Scientist: The surface this nanobody covers is a patch of strands, loops and short helical stretches on a Cupin 2 conserved barrel domain-containing protein from Bacteria candidate phyla.

The target sequence is MPYKLTKNTDVPKADKFGISLAVYSDIGDCGFVIVETQTGHNQEFYDVASTYHYIVLEGNGSFFLDDEEVPVEKGDHVSILPNTRIYYQGKMKLVLITNPAWKAENEVETKPTVW

The starting nanobody is QVQLVESGGGLVQAGDSLRLSCAASGRTSSVYAYAWFRQAPGKEREFVAAILSKGSLKYYADSVRGRFTISKDNAKNTVNLRMNSLKSEDTAIYYCAAGLSRDHLSILKAEAVDYWGQGTQVTVSS

In silico complex, binder last:
């Protein structure tokens, strides 16, 4: 088929590091995830292959990118190249797009964060 | 090449807790994800929970999220399912599953599972 509808009721749900994930499968080259969190992603990590695109759907917070604080609010987009250390704080709902699609072997966990 | 043996099933009452274990042996270093599936009488085998061999990512079916916890003991090479607040709807044969695919979402689908255990019966009486 030339399209794919994924109903929310069929979306795999995952949890890690203070965030909840709705992980959409697709028919293209990118990964698509809805992230919800009350506090943030409390594990610093980087991805060796994918560019991460976050769009803030609700709330506000800060991304910490190679130790630089980048404040964000509803409507903002942040693009993060591979090999950039990431963690974030805030009560937020985010869209995450990974290009290429996320694979577990490409994610490197560096250190737990302390708030 | 990967063998999976479940244990811990039994008869319990609604509201009880139960812990299932899956002992993995053989070429377990090739496994990218482990999962539990269940099959109730007259129904298709359905996904329950999954855990990646690397990292902290865990998936749960909506019907069990908040009640069940999947974990992996690397020293014993076991995958565990702790089931709290059991309901009669949880009555089923529970199967351990292992997947070799680097597409971590494949383990959520029964047709993409590479190795199955024999299953263990869980019966929840009201």
């Amino acid at each position: 088929m030339p399209y794919k509808l994924t109903k929310n009721t069929d979306v795999p749900k995952a949890d890690k590091f203070g965030i909840s994930l709705a992980v959409y499968s697709d028919i293209g080259d990118c990964g698509f995830v809805i992230v919800e969190t009350q506090t943030g992603h409390n594990q610093e990590f980087y991805d060796v292959a994918s560019t991460y695109h976050y769009i803030v759907l609700e709330g506000n917070g800060s991304f910490f990118l190679d130790d630089e604080e980048v404040p964000v609010e509803k409507g903002d987009h942040v693009s993060i190249l591979p090999n950039t250390r990431i963690y974030y704080q805030g009560k937020m709902k985010l869209v995450l797009i990974t290009n290429p699609a996320w694979k577990a072997e490409n994610e490197v966990e560096t250190k737990p964060t302390v708030w | 090449q990967v063998q999976l043996v479940e244990s811990g099933g039994g008869l319990v009452q609604a509201g009880d807790s139960l812990r299932l274990s899956c002992a993995a042996s053989g070429r377990t270093s090739s496994v990218y994800a482990y999962a539990w599936f269940r099959q109730a009488p007259g129904k298709e085998r359905e996904f329950v929970a999954a855990i990646l061999s690397k990292g902290s990512l865990k998936y749960y079916a909506d019907s069990v999220r908040g009640r069940f916890t999947i974990s992996k003991d690397n020293a014993k090479n076991t995958v565990n399912l702790r089931m709290n607040s059991l309901k009669s709807e949880d009555t089923a044969i529970y199967y351990c599953a292992a997947g070799l695919s680097r597409d971590h979402l494949s383990i959520l689908k029964a047709e993409a599972v590479d190795y199955w255990g024999q299953g263990t019966q869980v019966t929840v009486s009201s």

Numbering runs sequentially along each chain, without an antibody scheme. What does the patch offer?

Colleague: Nonpolar side chains at Pro12, Ala14, Phe17, Val23 and Trp102, and charges at Lys13, Asp15, Lys16 and Glu105. The binder meets them with CDR2, CDR3 and nearby framework. All structures and binding effects here are computed rather than measured, and may be mistaken.

Scientist: How does the binder fare with Y59T and H104L?

Colleague: That mutant is predicted to bind worse. Originally, Tyr59 in CDR2 lies against the target's Pro12, Ala14 and Val23, and His104 in CDR3 against its Trp102. Both rings give way to smaller side chains, which may cover less surface, but no reliable pose emerges to show which matters.

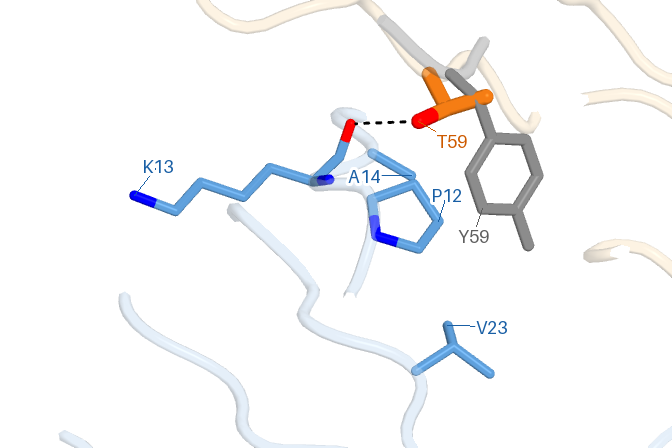
Y59T near the target's Pro12, Lys13, Ala14 and Val23, with the old side chain gray, the new one orange and target residues blue. In every panel, a dashed line is a polar contact in that particular model; the text follows the consensus of the predictions, so the two can differ.

Scientist: What about S56D with R102N?

Colleague: A predicted gain, and this becomes the working design. In CDR2, Asp56 keeps serine's contact with the target's Phe17 and adds a hydrogen bond to its backbone. In CDR3, Asn102 gives up arginine's salt bridge to target Glu105, only grazing it and Lys103. Binder Leu105 also reaches target Pro12. The new hydrogen bond may help, but the substitutions share the credit.

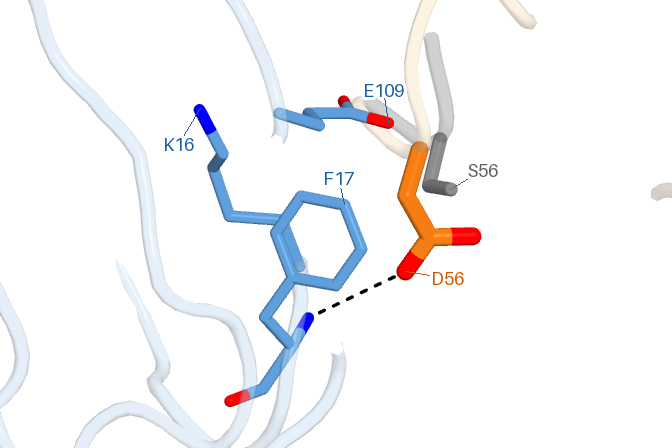
S56D beside the target's Lys16, Phe17 and Glu109.

Scientist: And K58S, in CDR2?

Colleague: It underperforms the working design in silico. Binder Lys58 makes a backbone-to-backbone hydrogen bond with target Asp15, and the mutant's placement is uncertain. Serine could make the same bond, so that contact doesn't explain the loss.

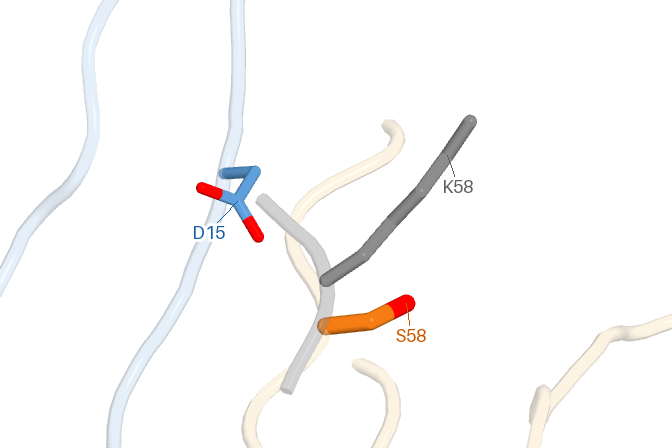
K58S with the target's Asp15.

Scientist: Suppose we combine L52D and L105M.

Colleague: They are predicted to destabilize the complex greatly. The binder's Leu52, in CDR2, rests against target Trp102, and its Leu105 against Pro12, Val23 and Ser25. Burying aspartate's charge beside a tryptophan is probably costly, and methionine is more flexible than leucine. Without a trustworthy pose, either could be responsible.

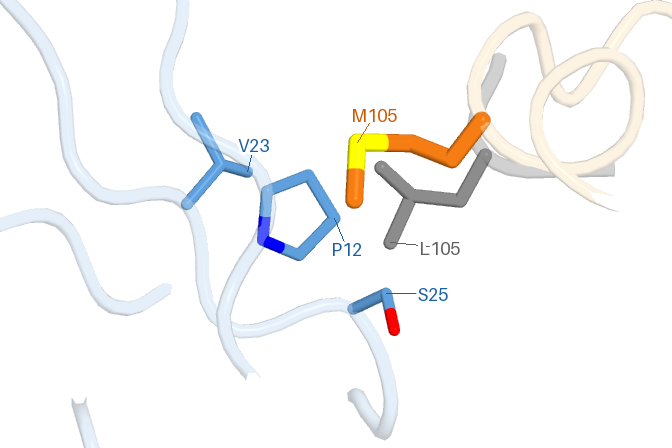
L105M among the target's Pro12, Val23 and Ser25.

Scientist: What happens with D56L and Y59D?

Colleague: A large predicted loss, with no dependable binding arrangement. Leucine's side chain cannot reproduce the hydrogen bond from binder Asp56 to the target's Phe17 backbone. At binder position 59, a small acid replaces a ring spanning target Pro12, Lys13, Ala14 and Val23. Both mutants lacking Tyr59 fall behind, though each has a second substitution.

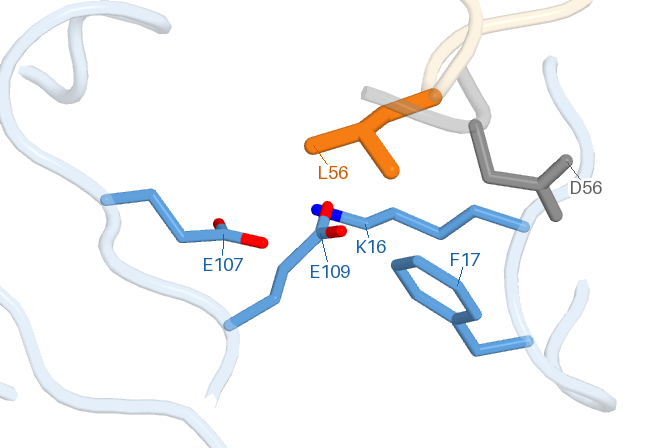
D56L laid onto the earlier design's pose, with the target's Lys16, Phe17, Glu107 and Glu109.

Scientist: How about Y32R plus L108E?

Colleague: That pair is predicted to bind far worse. In the working design, Tyr32 of CDR1 hydrogen-bonds to target Glu105, and Leu108 of CDR3 touches target Pro12. Arginine could in principle pair with the glutamate, whereas an acid seems ill suited to proline's nonpolar ring. The mutant's pose is too uncertain to check either idea.

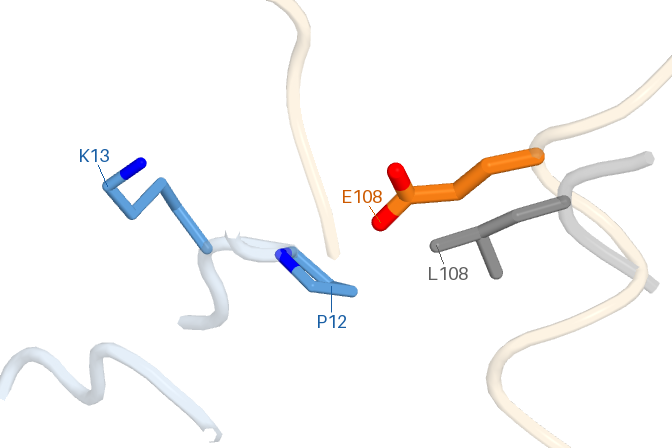
L108E near the target's Pro12 and Lys13.

Scientist: And H104Y together with L108F?

Colleague: This mutant outperforms in silico and becomes the working design. Binder Tyr104 keeps histidine's contact with target Trp102 and extends to Val23, while Phe108 takes over against target Pro12. In the framework, Phe47 joins it there, and Asp62 gains contact with target Thr9 and a salt bridge to Lys13.

Scientist: Is anything given up?

Colleague: Yes. Binder Asp56 loses its packing with target Phe17, Leu57 leaves Ala14, and Lys58 loses its backbone bond to Asp15. Broader aromatic coverage plausibly outweighs that, though neither substitution can claim the gain alone.

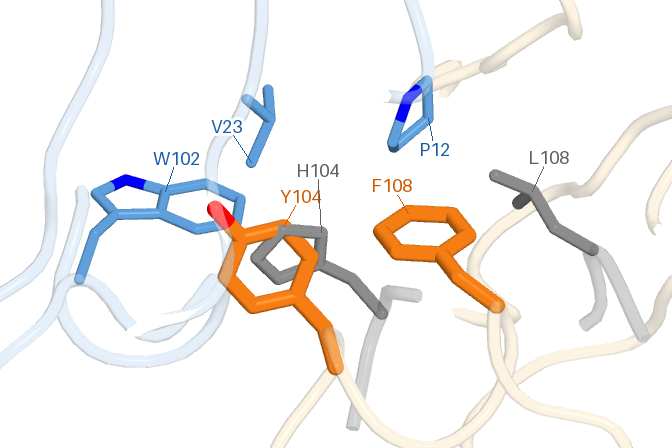
H104Y and L108F with the target's Pro12, Val23 and Trp102.

Scientist: What does F108M do by itself?

Colleague: It is predicted to destabilize the complex severely, and no convincing pose remains. Binder Phe108 sits against target Pro12. Methionine is also nonpolar, so hydrophobicity alone seems insufficient. A flat, rigid ring probably suits the proline better than a flexible chain.

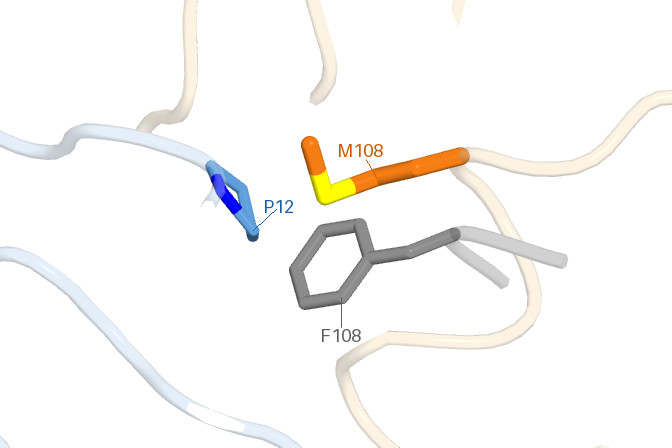
F108M beside the target's Pro12.

Scientist: What about L57W, in CDR2?

Colleague: A large predicted gain, so it joins the working design. Binder Leu57 touches the target's Lys16 and Trp102; tryptophan keeps both and also reaches Phe17 and Leu21. Binder Tyr32 additionally settles against target Glu105. The broad indole ring appears to fill nonpolar space that leucine leaves open, and here a single substitution accounts for the effect.

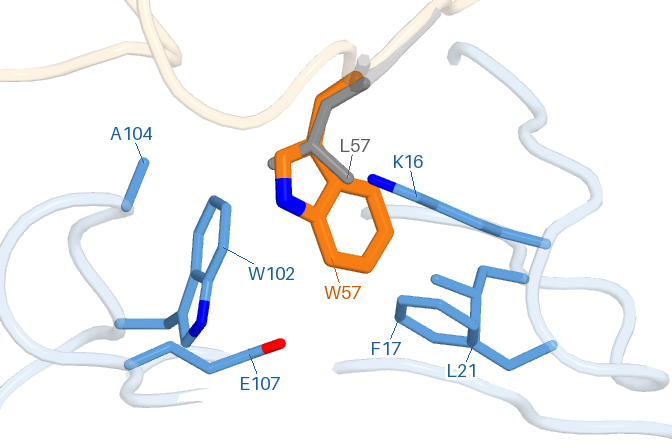
L57W amid the target's Lys16, Phe17, Leu21, Trp102, Ala104 and Glu107.

Scientist: And D56R next door?

Colleague: It is predicted to bind worse. By now binder Asp56 only brushes target Lys16. Arginine finds no lasting contact, and binder Trp57 loses target Leu21. A positive charge near that lysine may be unwelcome, or the longer side chain may disturb the loop.

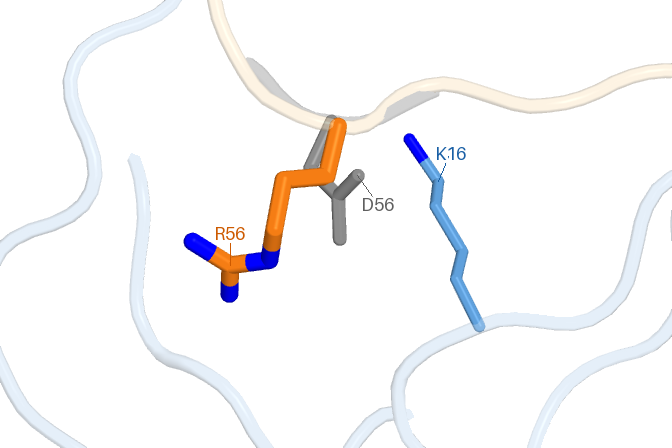
D56R near the target's Lys16.

Scientist: How does L52W turn out?

Colleague: It underperforms badly in silico. Binder Leu52 already meets target Trp102, and with tryptophan in its place the binder has no well-defined position. I infer too little room for a large ring, although no clash can be confirmed.

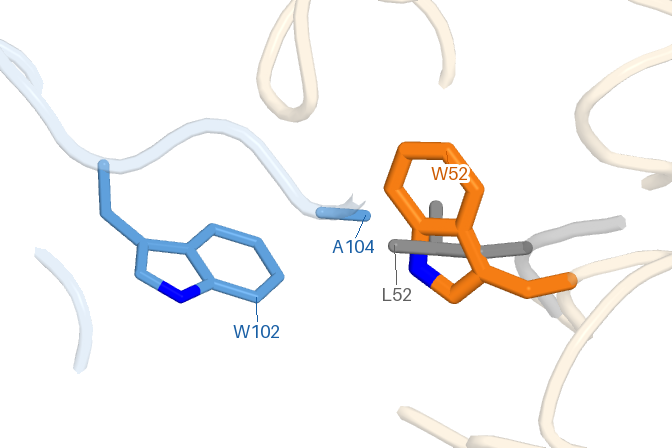
L52W with the target's Trp102 and Ala104.

Scientist: And Y104W?

Colleague: A predicted loss. Like tyrosine, binder Trp104 contacts the target's Val23 and Trp102. It even adds a hydrogen bond to the Trp102 backbone, while binder Asn102 gains one to target Glu105. These contacts don't explain the result, a reminder that extra hydrogen bonds need not improve a design.

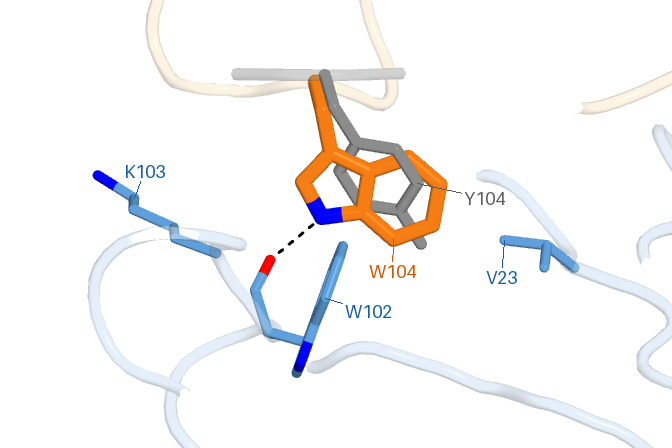
Y104W beside the target's Val23, Trp102 and Lys103.

Scientist: What comes of W57A?

Colleague: The mutant is predicted to bind much worse and has no credible pose. Alanine's methyl group cannot span the target's Lys16, Phe17, Leu21 and Trp102 as binder Trp57 does. Together with the leucine comparison, this suggests the position rewards a large nonpolar surface.

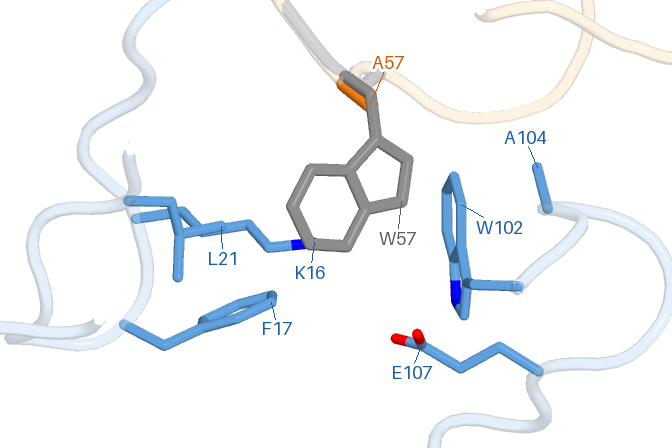
W57A with the target's Lys16, Phe17, Leu21, Trp102, Ala104 and Glu107.

Scientist: Consider L105Y with F108K.

Colleague: The predicted loss is large. In the working design, binder Leu105 touches target Ser25 and Phe108 covers target Pro12. Tyrosine may crowd the former site, and lysine brings a flexible, charged chain to the latter. The pose is unresolved, so the effects can't be separated, though losing Phe108 is costly with methionine too.

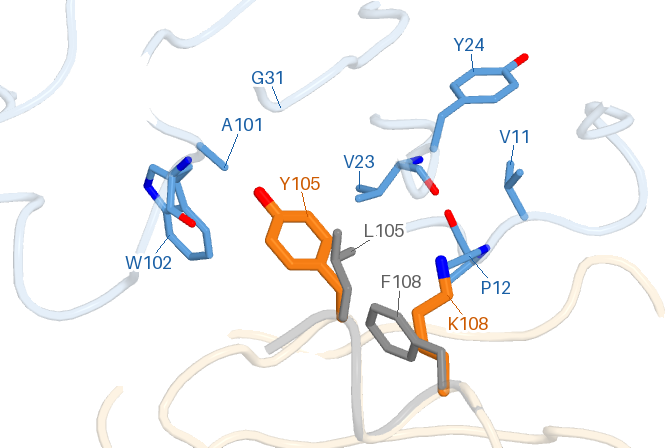
L105Y and F108K laid onto the earlier design's pose, with target residues including Pro12, Val23, Tyr24 and Trp102.

Scientist: What about Y32R paired with G55F?

Colleague: It falls far behind in silico. Binder Arg32 holds no stable contact, forfeiting tyrosine's hydrogen bond and packing with target Glu105. In CDR2, Gly55 merely skims target Lys16, whereas Phe55 meets the target's Ala104, Glu107 and Glu109. Binder Lys54 gains hydrogen bonds to the backbone of target Ala104 and Glu107, and Trp57 also touches Glu107.

Scientist: Why wouldn't those additions compensate?

Colleague: Binder Trp57 loses target Leu21, and Tyr104 loses both Val23 and Trp102. The binder seems to shift, trading central nonpolar contacts for more polar ones at the edge. Either substitution might drive that.

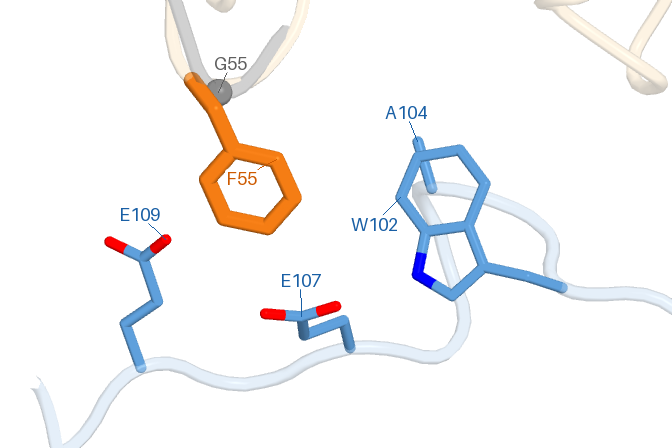
G55F near the target's Trp102, Ala104, Glu107 and Glu109.

Scientist: And L52I with Y104V?

Colleague: They are predicted to destabilize the complex substantially. Binder Ile52 loses leucine's contact with target Trp102 and only just reaches Ala104. Binder Val104 keeps Trp102 but not Val23. Binder Asn102 gains a hydrogen bond to target Glu105, while Tyr32 loses its packing there. Branching near the backbone may fit poorly at 52, and valine is probably too short at 104, but their shares are unknown.

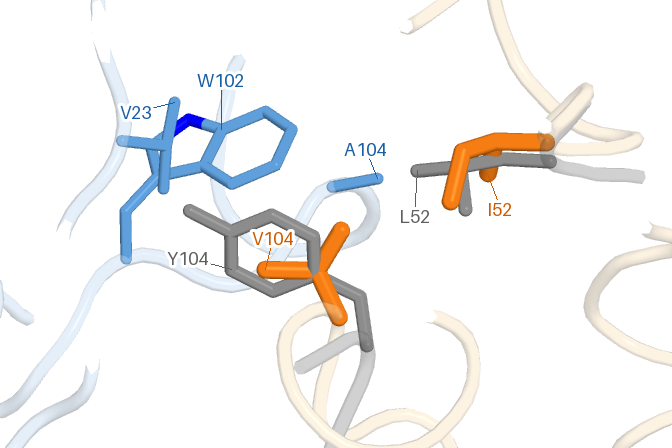
Y104V and L52I with the target's Val23, Trp102 and Ala104.

Scientist: Which design comes out best overall?

Colleague: The one carrying S56D, L57W, R102N, H104Y and L108F. It is predicted to bind far better than the start, with a confidently modelled interface.

Its sequence is QVQLVESGGGLVQAGDSLRLSCAASGRTSSVYAYAWFRQAPGKEREFVAAILSKGDWKYYADSVRGRFTISKDNAKNTVNLRMNSLKSEDTAIYYCAAGLSNDYLSIFKAEAVDYWGQGTQVTVSS

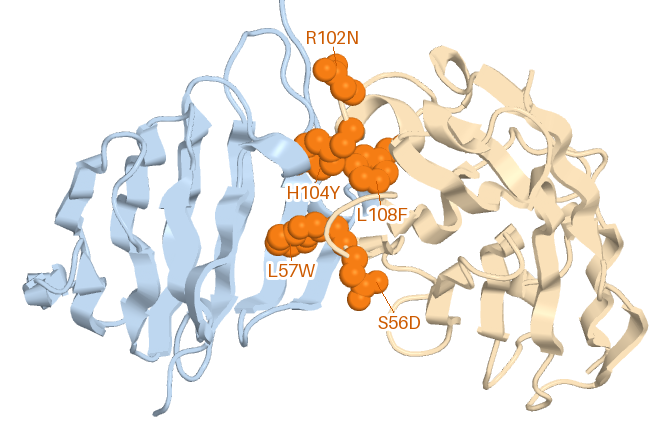
The whole final complex, with the target pale blue, the binder pale orange and side chains that differ from the start as orange spheres.

Scientist: So what does this target want from a binder?

Colleague: The predictions favor well-fitted aromatic coverage of its nonpolar surface. That means binder Trp57 across target Lys16, Phe17, Leu21 and Trp102; Tyr104 bridging Val23 and Trp102; and Phe108, Phe47 and Tyr59 around Pro12, with Tyr59 extending to Ala14 and Val23. Leucine is favored at binder position 52, against target Trp102, and more tentatively at 105, by Ser25.

Polar contacts surround these. Binder Tyr32 hydrogen-bonds to target Glu105, the Tyr60 backbone pairs with that of target Lys13, and framework Asp62 and Arg65 form salt bridges with target Lys13 and Asp15, respectively. The predictions also prefer lysine to serine at binder position 58 and aspartate to arginine at 56. Binder Lys109 remains near target Lys4, a possible repulsion that no mutant addresses.

They disfavor shrinking Trp57, swapping Phe108 for a flexible chain and, judging from paired substitutions, placing charges against the nonpolar patch. Bulk helps only where it fits: tryptophan is favored at binder position 57, but not at 52 or 104.